Interviewer: The target is a DUF479 domain-containing protein from Leucothrix.

Target sequence: MNYLAHLYLSQDECLSKTGNIMADFLKHVNLAEQPQGILDGIKNHQATDKFTDNHPLILGLKREFDPSYRRFVPIIIDVAYDHMLAKSWDRYHDEDLRVFTALSYTQLAAAERYMPTTMSHRLREISKHDWLASYVGVEAVEKTLIAISNRMRFDNHLDQSYGEVLQLYHLIEETFHDFFPELCAHIRAQNIESRAKVLCEVF

Starting nanobody, numbered sequentially: EVQLVESGGGLVQPGGSLRLSCVGSGRTDSIILYGWYRQAPGQEPEFLARITRSGRTRYADSVKGRFTISRDLAKSTVYLQMDYLKPEDTAVYYCNAILLGAGEQAWGQGTQVTVSS

Structure prediction before any mutation:
């Protein structure tokens, strides 16, 4: 799953949301120095990805992609699923998407002191133009795949994978709506994130 | 571009009630969420309550059941009804707003609430 989905699956507080994003930025993080709410958020992120990566619906969807994209399909699905979540937001959340994203940016900013510089820089870029709410448009998938491709240190063709997303669009959408309720139920049942006291000074 | 002004603070006896108001002005159509915070001397700021434009609320455990947040969108005003006040509720109370887009915040100047035994 990508940023929007991980924030959706977080608790409604700053340490949980920060931990659920920080799991992608662990290279320069000393876990011994992190508050428990962030540590639990990292575990919640890892449980989300483990359930997703091993799910029969996701494994079946991966086989529908052209074999030349095989090593990148997990990345492609993660980005495409943030689009499917944003596009169908009203099905899964009772608060407006732009309210959810703006609140999430405020909560993440309140925990900036716990973040490695690369994470805080990335989140400031995302929040500046409300990139997460822009996933309602499928063109955000193309822009994100190009951005990921450009960050890779080796030659790749991930920036050309948008055509696969469009070709498989309805299958990706159908499998998302079958899969995502199961993911939500699994994460809720795991109860990895206890409701710890919020140590941040914001919402 | 958004200004918030709190009012309704004052001195109240333990067990009493008080209603705070926060009036917004300027680009109030950009406000997506209102909140209330408090800060006692020598303490960190404490979140109390928030309300979205759609009316969805959240409360800190310390005030749940005693404090009620509400709003009047036509008047660009948010309220905090505080019941069964205790001496430990003594603080400066701040109104806050989150703006559409990047989650920028606007803050009021604060209003003093004193609960004397």
């Amino acid at each position: 799953m990508n940023y929007l989905a991980h924030l959706y699956l977080s608790q409604d507080e700053c340490l949980s949301k920060t931990g659920n994003i920080m799991a992608d930025f662990l290279k320069h993080v000393n876990l011994a120095e992190q508050p428990q709410g962030i540590l639990d958020g990292i575990k919640n992120h890892q449980a989300t990805d483990k359930f997703t990566d091993n799910h029969p619906l996701i494994l079946g969807l991966k086989r529908e992609f052209d074999p030349s994209y095989r090593r990148f399909v997990p990345i492609i699905i993660d980005v495409a699923y943030d689009h499917m979540l944003a596009k169908s937001w009203d099905r899964y959340h009772d608060e407006d998407l732009r309210v959810f994203t703006a609140l999430s940016y405020t909560q993440l900013a309140a925990a900036e002191r716990y973040m490695p510089t690369t994470m805080s820089h990335r989140l400031r870029e995302i929040s500046k133009h409300d990139w997460l709410a822009s996933y309602v448009g499928v063109e955000a998938v193309e822009k994100t795949l190009i951005a990921i491709s450009n960050r890779m240190r080796f030659d790749n063709h991930l920036d050309q994978s948008y055509g696969e997303v469009l070709q498989l669009y309805h299958l990706i959408e159908e499998t998302f709506h079958d899969f995502f309720p199961e993911l939500c139920a699994h994460i809720r049942a795991q109860n990895i994130e206890s409701r710890a006291k919020v140590l941040c000074e914001v919402f | 571009e958004v200004q918030l002004v709190e009012s309704g603070g004052g001195l109240v006896q333990p067990g009493g009630s008080l209603r705070l108001s926060c009036v917004g002005s300027g680009r109030t159509d950009s406000i997506i969420l209102y909140g209330w915070y408090r800060q006692a001397p020598g303490q960190e700021p404490e979140f109390l309550a928030r309300i979205t434009r759609s009316g969805r609320t959240r409360y800190a455990d310390s005030v749940k059941g005693r404090f009620t947040i509400s709003r009047d969108l036509a008047k660009s005003t948010v309220y905090l009804q505080m019941d069964y006040l205790k001496p430990e509720d003594t603080a400066v109370y701040y109104c806050n707003a989150i703006l559409l887009g990047a989650g920028e915040q606007a803050w009021g100047q604060g209003t003093q609430v004193t609960v004397s035994s």

Designer: Every structure and binding outcome here is computed rather than measured.

Interviewer: Consider I32V with G101E in the binder. Does the pair raise, lower or preserve binding?

Designer: It lowers predicted binding, so the starting design remains the reference. In CDR1, V32 still rests against target V99. In CDR3, G101 grazed target residues including D130, while E101 finds no stable partner, perhaps through repulsion between the acids. Binder G103 and Q105 also lose hold of target T106.

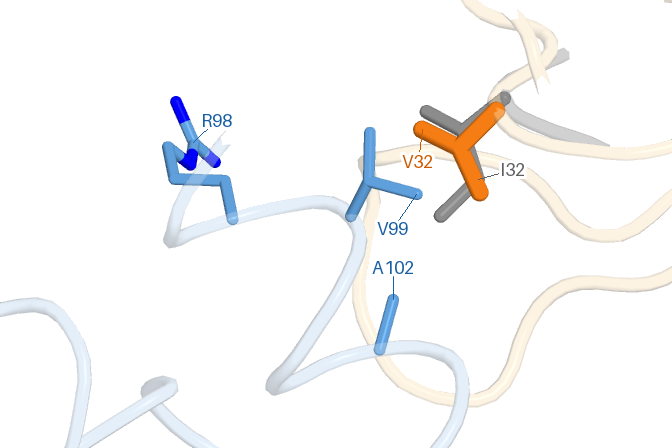
I32V beside target R98, V99 and A102, with the old side chain gray, the new one orange and target residues blue. Each close-up shows one of several predicted models, with close polar atoms joined by dashes; the text goes by what most predictions agree on, which may be fewer bonds.

Interviewer: Does binding get worse or better with G101R and G103N?

Designer: Worse, most likely. N103 hydrogen-bonds to target S127, replacing the glycine's backbone bond to target T106, and binder Q105 leaves T106 too. R101 finds no lasting partner, so a positive charge is no more engaged here than a negative one.

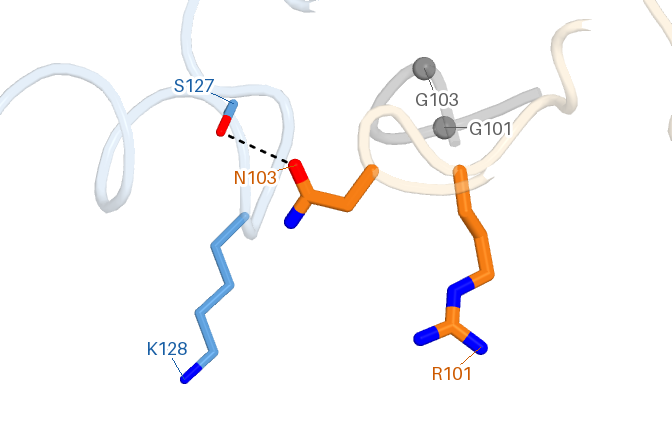
G103N and G101R near target S127 and K128, with the old binder laid onto the new pose.

Interviewer: Indicate whether S54K, G101V and A102L together raise, lower or preserve binding.

Designer: They lower it sharply in the prediction, and the binder cannot be placed reliably. Binder S54, in CDR2, had hydrogen-bonded to target E95, while binder G101 and A102 skimmed the surface around target Y105 and S127. Added bulk may be the trouble, but there are no dependable new contacts to check.

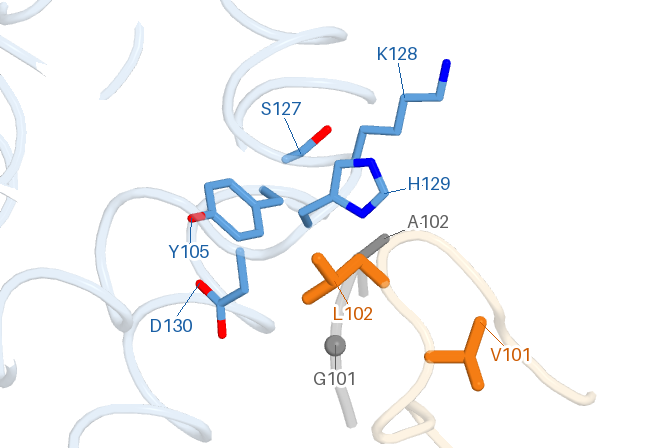
A102L and G101V with target Y105, S127, K128, H129 and D130.

Interviewer: Does the binder bind better with S54Y and A102H?

Designer: No, it is predicted to bind worse. Y54 leans on target D96 and V99 but gives up serine's hydrogen bond to E95. H102 bonds to the backbone of target K128, which alanine only brushed. I infer that these gains don't repay the lost bond or the extra bulk.

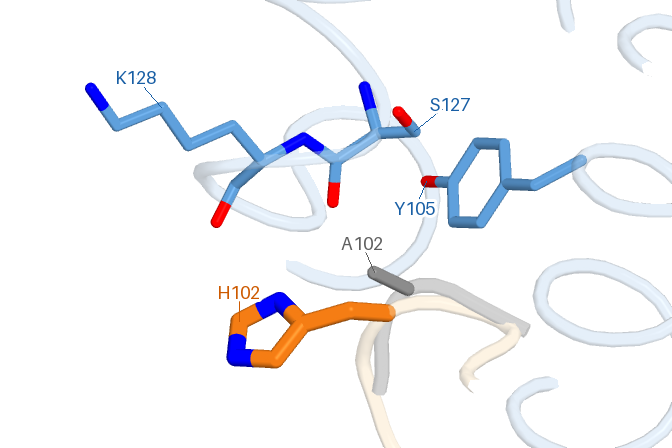
A102H with target Y105, S127 and K128.

Interviewer: Would you expect S54L with R58P to destabilise the complex?

Designer: Yes, it is likely destabilised. L54 touches target E95 but cannot hydrogen-bond through its side chain. Binder R58, also in CDR2, held target D12 through a salt bridge and a bond to its backbone, and proline keeps neither. Either polar loss could matter.

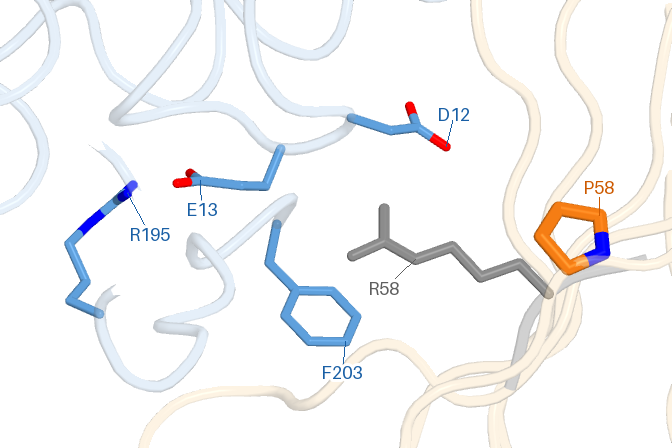
R58P with target D12, E13, R195 and F203.

Interviewer: Consider R58K with A102G. What happens to binding?

Designer: Predicted binding rises, and this variant becomes the reference. K58 keeps the bond to target D12's backbone, losing the salt bridge but also an unfavourable closeness to the positive target R195. G102 still just grazes target Y105 and S127. Binder I32 gains target A102, and binder T52 gains target V99. Less repulsion or a more flexible CDR3 could be responsible.

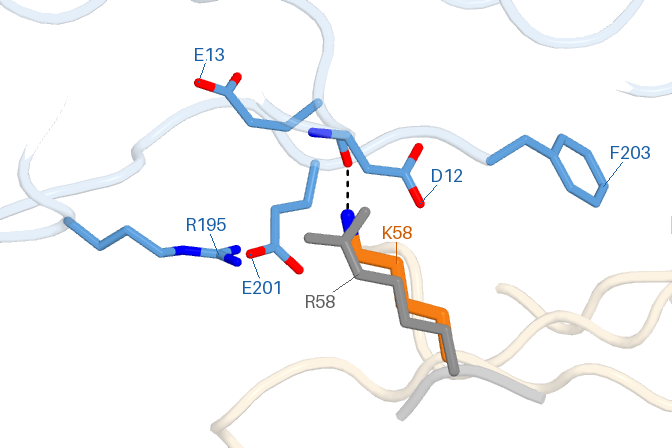
R58K with target D12, E13, R195, E201 and F203.

Interviewer: Is binding worse or better with K58H and G103H?

Designer: Much worse, most likely. H58 hardly reaches target D12, to which lysine was bonded. H103 switches from target T106 to S127, and although binder G102 picks up T106, binder I98, L100 and Q105 all lose packing along that helix. As with asparagine, a larger residue at 103 may pull CDR3 out of place.

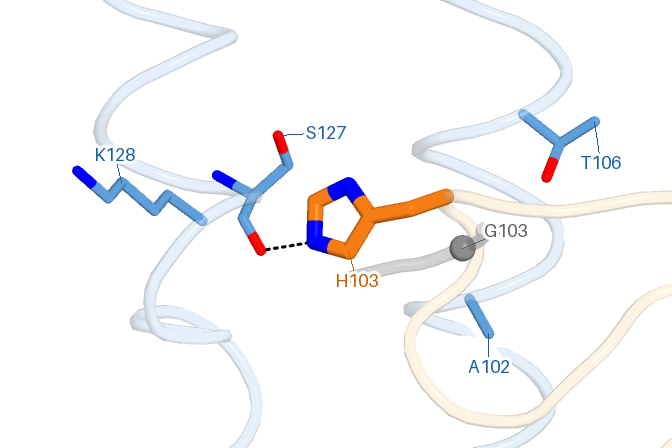
G103H with target A102, T106, S127 and K128.

Interviewer: Indicate how R56I, L100Q and G101Y together affect binding.

Designer: They lower it in the model. In CDR2, I56 keeps arginine's packing against target D94 and E95, without the salt bridge to D94. Q100 loses leucine's packing on target R98, Y101 merely brushes R98, and binder L33 comes off target L103. Little seems to replace what is lost.

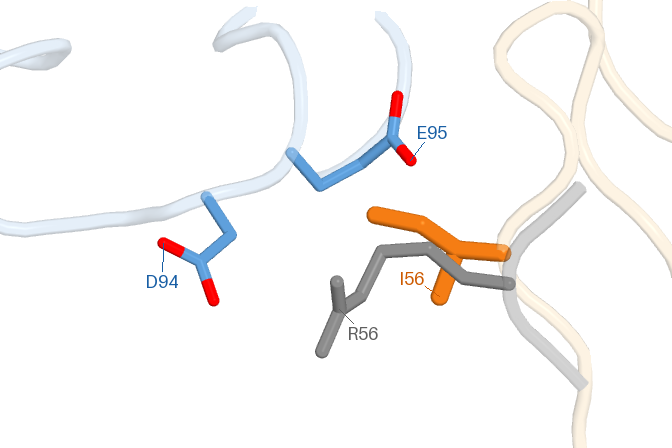
R56I with target D94 and E95.

Interviewer: Does the binder bind better with R56I, I98V and L99F?

Designer: Yes, predicted binding is better, and this is the new reference. I56 again sheds the salt bridge, so that bridge appears dispensable. In CDR3, V98 stays against target A102 and T106 but leaves L103, while F99, like leucine, scarcely meets target A102. Framework P45 gains target V202, and binder G103 loses its bond to T106. These contacts don't clearly explain the gain.

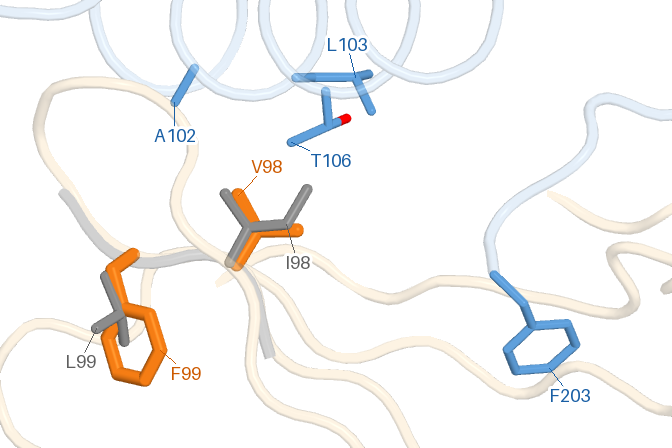
I98V and L99F with target A102, L103, T106 and F203.

Interviewer: Would you expect L100Q, G101Y and G103A to destabilise the complex?

Designer: No, stability likely stays about the same, and the reference is unchanged. Q100 trades packing on target R98 for a hydrogen bond to target D130. Where glycines made only glancing contact, Y101 lies across target K128, H129 and D130, and A103 meets target Y105. Binder G102 bonds backbone to backbone with target S127, but binder I56 leaves D94. The added contacts bring no clear net benefit.

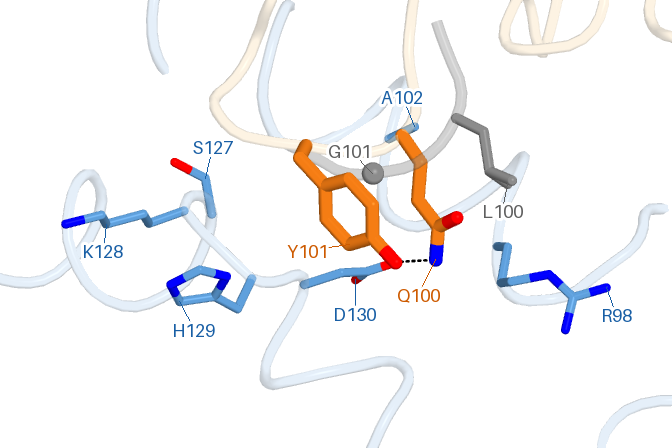
G101Y and L100Q with target R98, A102, S127, K128, H129 and D130.

Interviewer: Consider just G101Y and G103A. Do they raise, lower or preserve binding?

Designer: They lower predicted binding. Y101 again reaches target H129 and D130, and A103 target Y105, but CDR2 loosens: binder T52 loses its bond to target E95, K58 its bond to D12, and I56 its contact with D94. Only L100Q separates this from the previous variant, so glutamine seems to help in this setting.

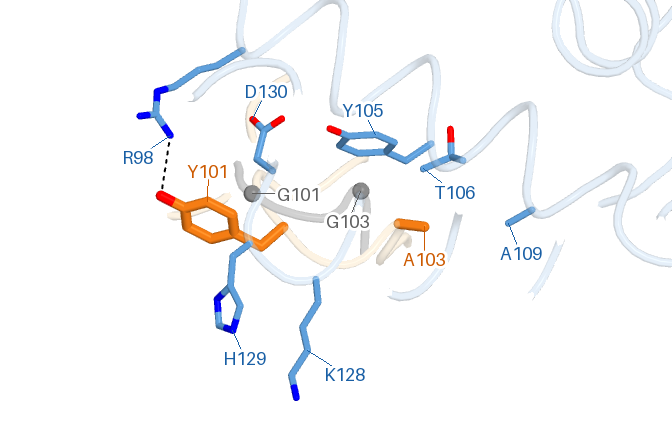
G101Y and G103A with target R98, Y105, T106, A109, K128, H129 and D130.

Interviewer: Does binding get worse or better with L100Q, G101Y and E104R?

Designer: Better, most likely, and all three carry forward into the reference. Y101 covers target K128, H129 and D130, and binder G102 bonds to the backbone of target S127. Q100 only skims target R98, where leucine packed. R104, in CDR3, grazes target T106, whereas glutamate had no consistent partner. Target E95 swaps binder T52 for a salt bridge with binder R50. Removing a negative charge may suit this rather acidic site, though E104R isn't isolated.

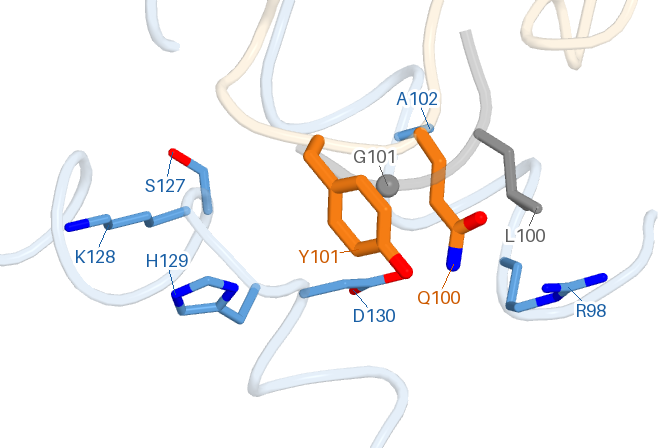
G101Y and L100Q with target R98, A102, S127, K128, H129 and D130.

Interviewer: Indicate whether I56L with F99Y raises, lowers or preserves binding.

Designer: It lowers the predicted binding. L56 touches target D94 as well as E95, where isoleucine now met only E95, and Y99 is as marginal to target A102 as phenylalanine was. The contacts don't account for the decline.

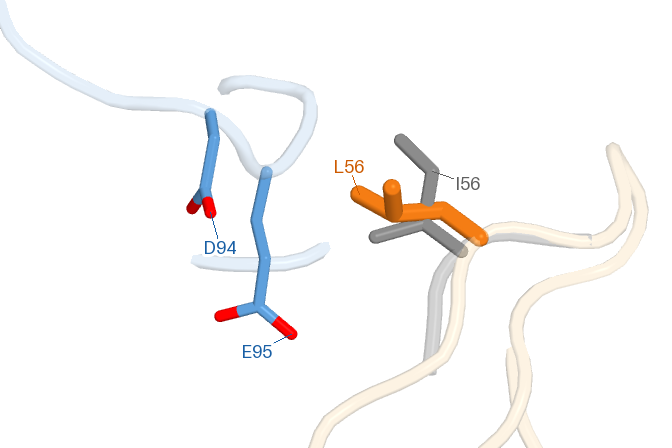
I56L with target D94 and E95.

Interviewer: Does the binder bind better with I32V and G103A?

Designer: Yes, better in the prediction, making this the reference. V32 keeps target V99 and releases R98. A103 settles against target Y105 and T106, which glycine only skirted, so a methyl group plausibly fits here. Binder T52 regains its bond to target E95 as R50 lets go, and target F203 exchanges binder Y94 for Y37. Both substitutions appeared earlier in weaker variants, so their company seems to matter.

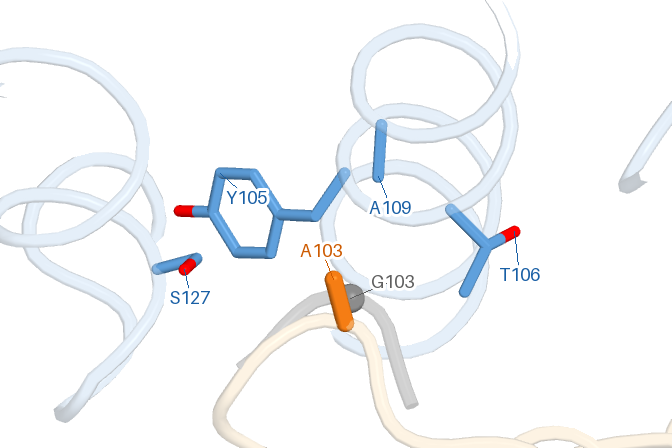
G103A with target Y105, T106, A109 and S127.

Interviewer: Would you expect F99Y with Y101W to destabilise the complex?

Designer: Yes, it is likely destabilised severely. The binder shifts position, and W101 lies against target R98 instead of K128, H129 and D130. Y99 loses even phenylalanine's faint touch on target A102. Binder G102's bond to target S127 and V32's packing on target V99 both go. Tryptophan may be too large for tyrosine's place, though F99Y has now featured in two declines.

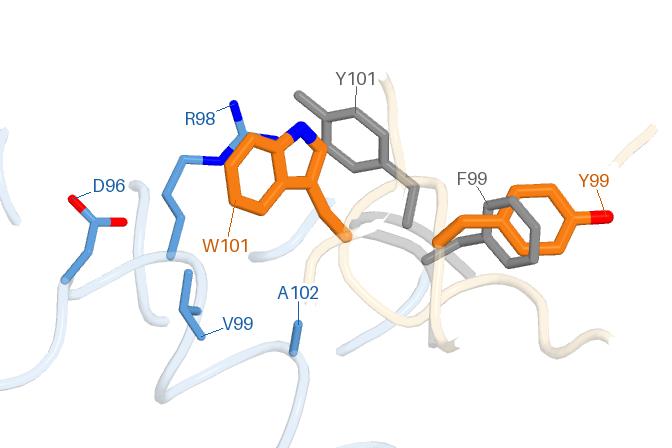
Y101W and F99Y near target D96, R98, V99 and A102, with the old binder laid onto the new pose.

Interviewer: Consider R50Y, K58Y and Y101Q. What do they do to binding?

Designer: They lower predicted binding greatly, leaving no trustworthy pose. In the reference, CDR2's R50 and K58 both form salt bridges with target D12, and R50 also rests on target L103. Tyrosines cannot supply that charge, and glutamine lacks Y101's broad ring. Any of these losses could contribute.

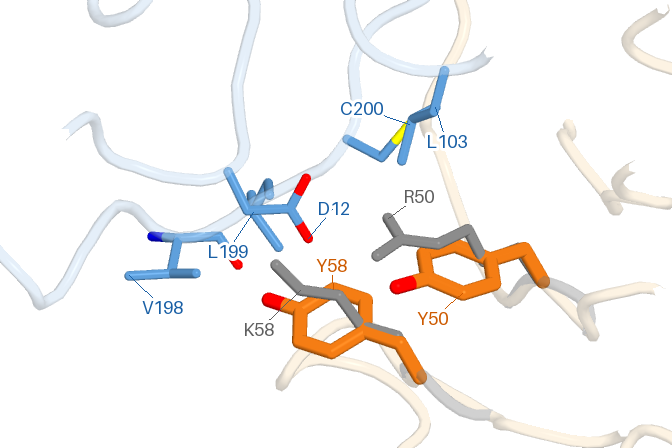
R50Y and K58Y with target D12, L103, V198, L199 and C200, the variant laid onto the earlier design's pose.

Interviewer: Which design is best overall?

Designer: The one carrying I32V, R56I, R58K, I98V, L99F, L100Q, G101Y, A102G, G103A and E104R. It is predicted to bind far better than the start, with a confidently modelled interface.

Final sequence: EVQLVESGGGLVQPGGSLRLSCVGSGRTDSIVLYGWYRQAPGQEPEFLARITRSGITKYADSVKGRFTISRDLAKSTVYLQMDYLKPEDTAVYYCNAVFQYGARQAWGQGTQVTVSS

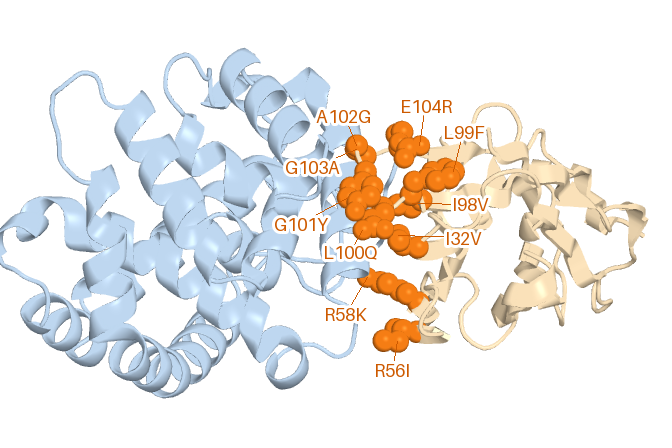
The whole final complex, with the target pale blue, the binder pale orange and side chains that differ from the start as orange spheres.

Interviewer: What does this target want from a binder?

Designer: The predictions favor positive side chains at binder 50 and 58 facing target D12, and small hydroxyl-bearing residues, T52 and S54, bonding to target E95. Beside them, binder I56 packs on D94 and E95 without needing a charge.

On the target helix from V99 to T106, they favor compact hydrophobic residues: binder V32, L33, V98 and A103. Binder Y101 covers target K128 to D130, best accompanied by Q100 and R104, while G102 bonds to the backbone of target S127. Binder Y37, P45, Q105 and W107 enclose the target's terminal V202 and F203.

Changes to avoid, all seen only in combinations, are larger residues at binder 54 and 102, anything beyond alanine at 103, charge or tryptophan at 101, tyrosine at 99, and loss of the positive charges facing D12. New CDR3 contacts look most useful when CDR2 keeps its hold on the target's acidic loops.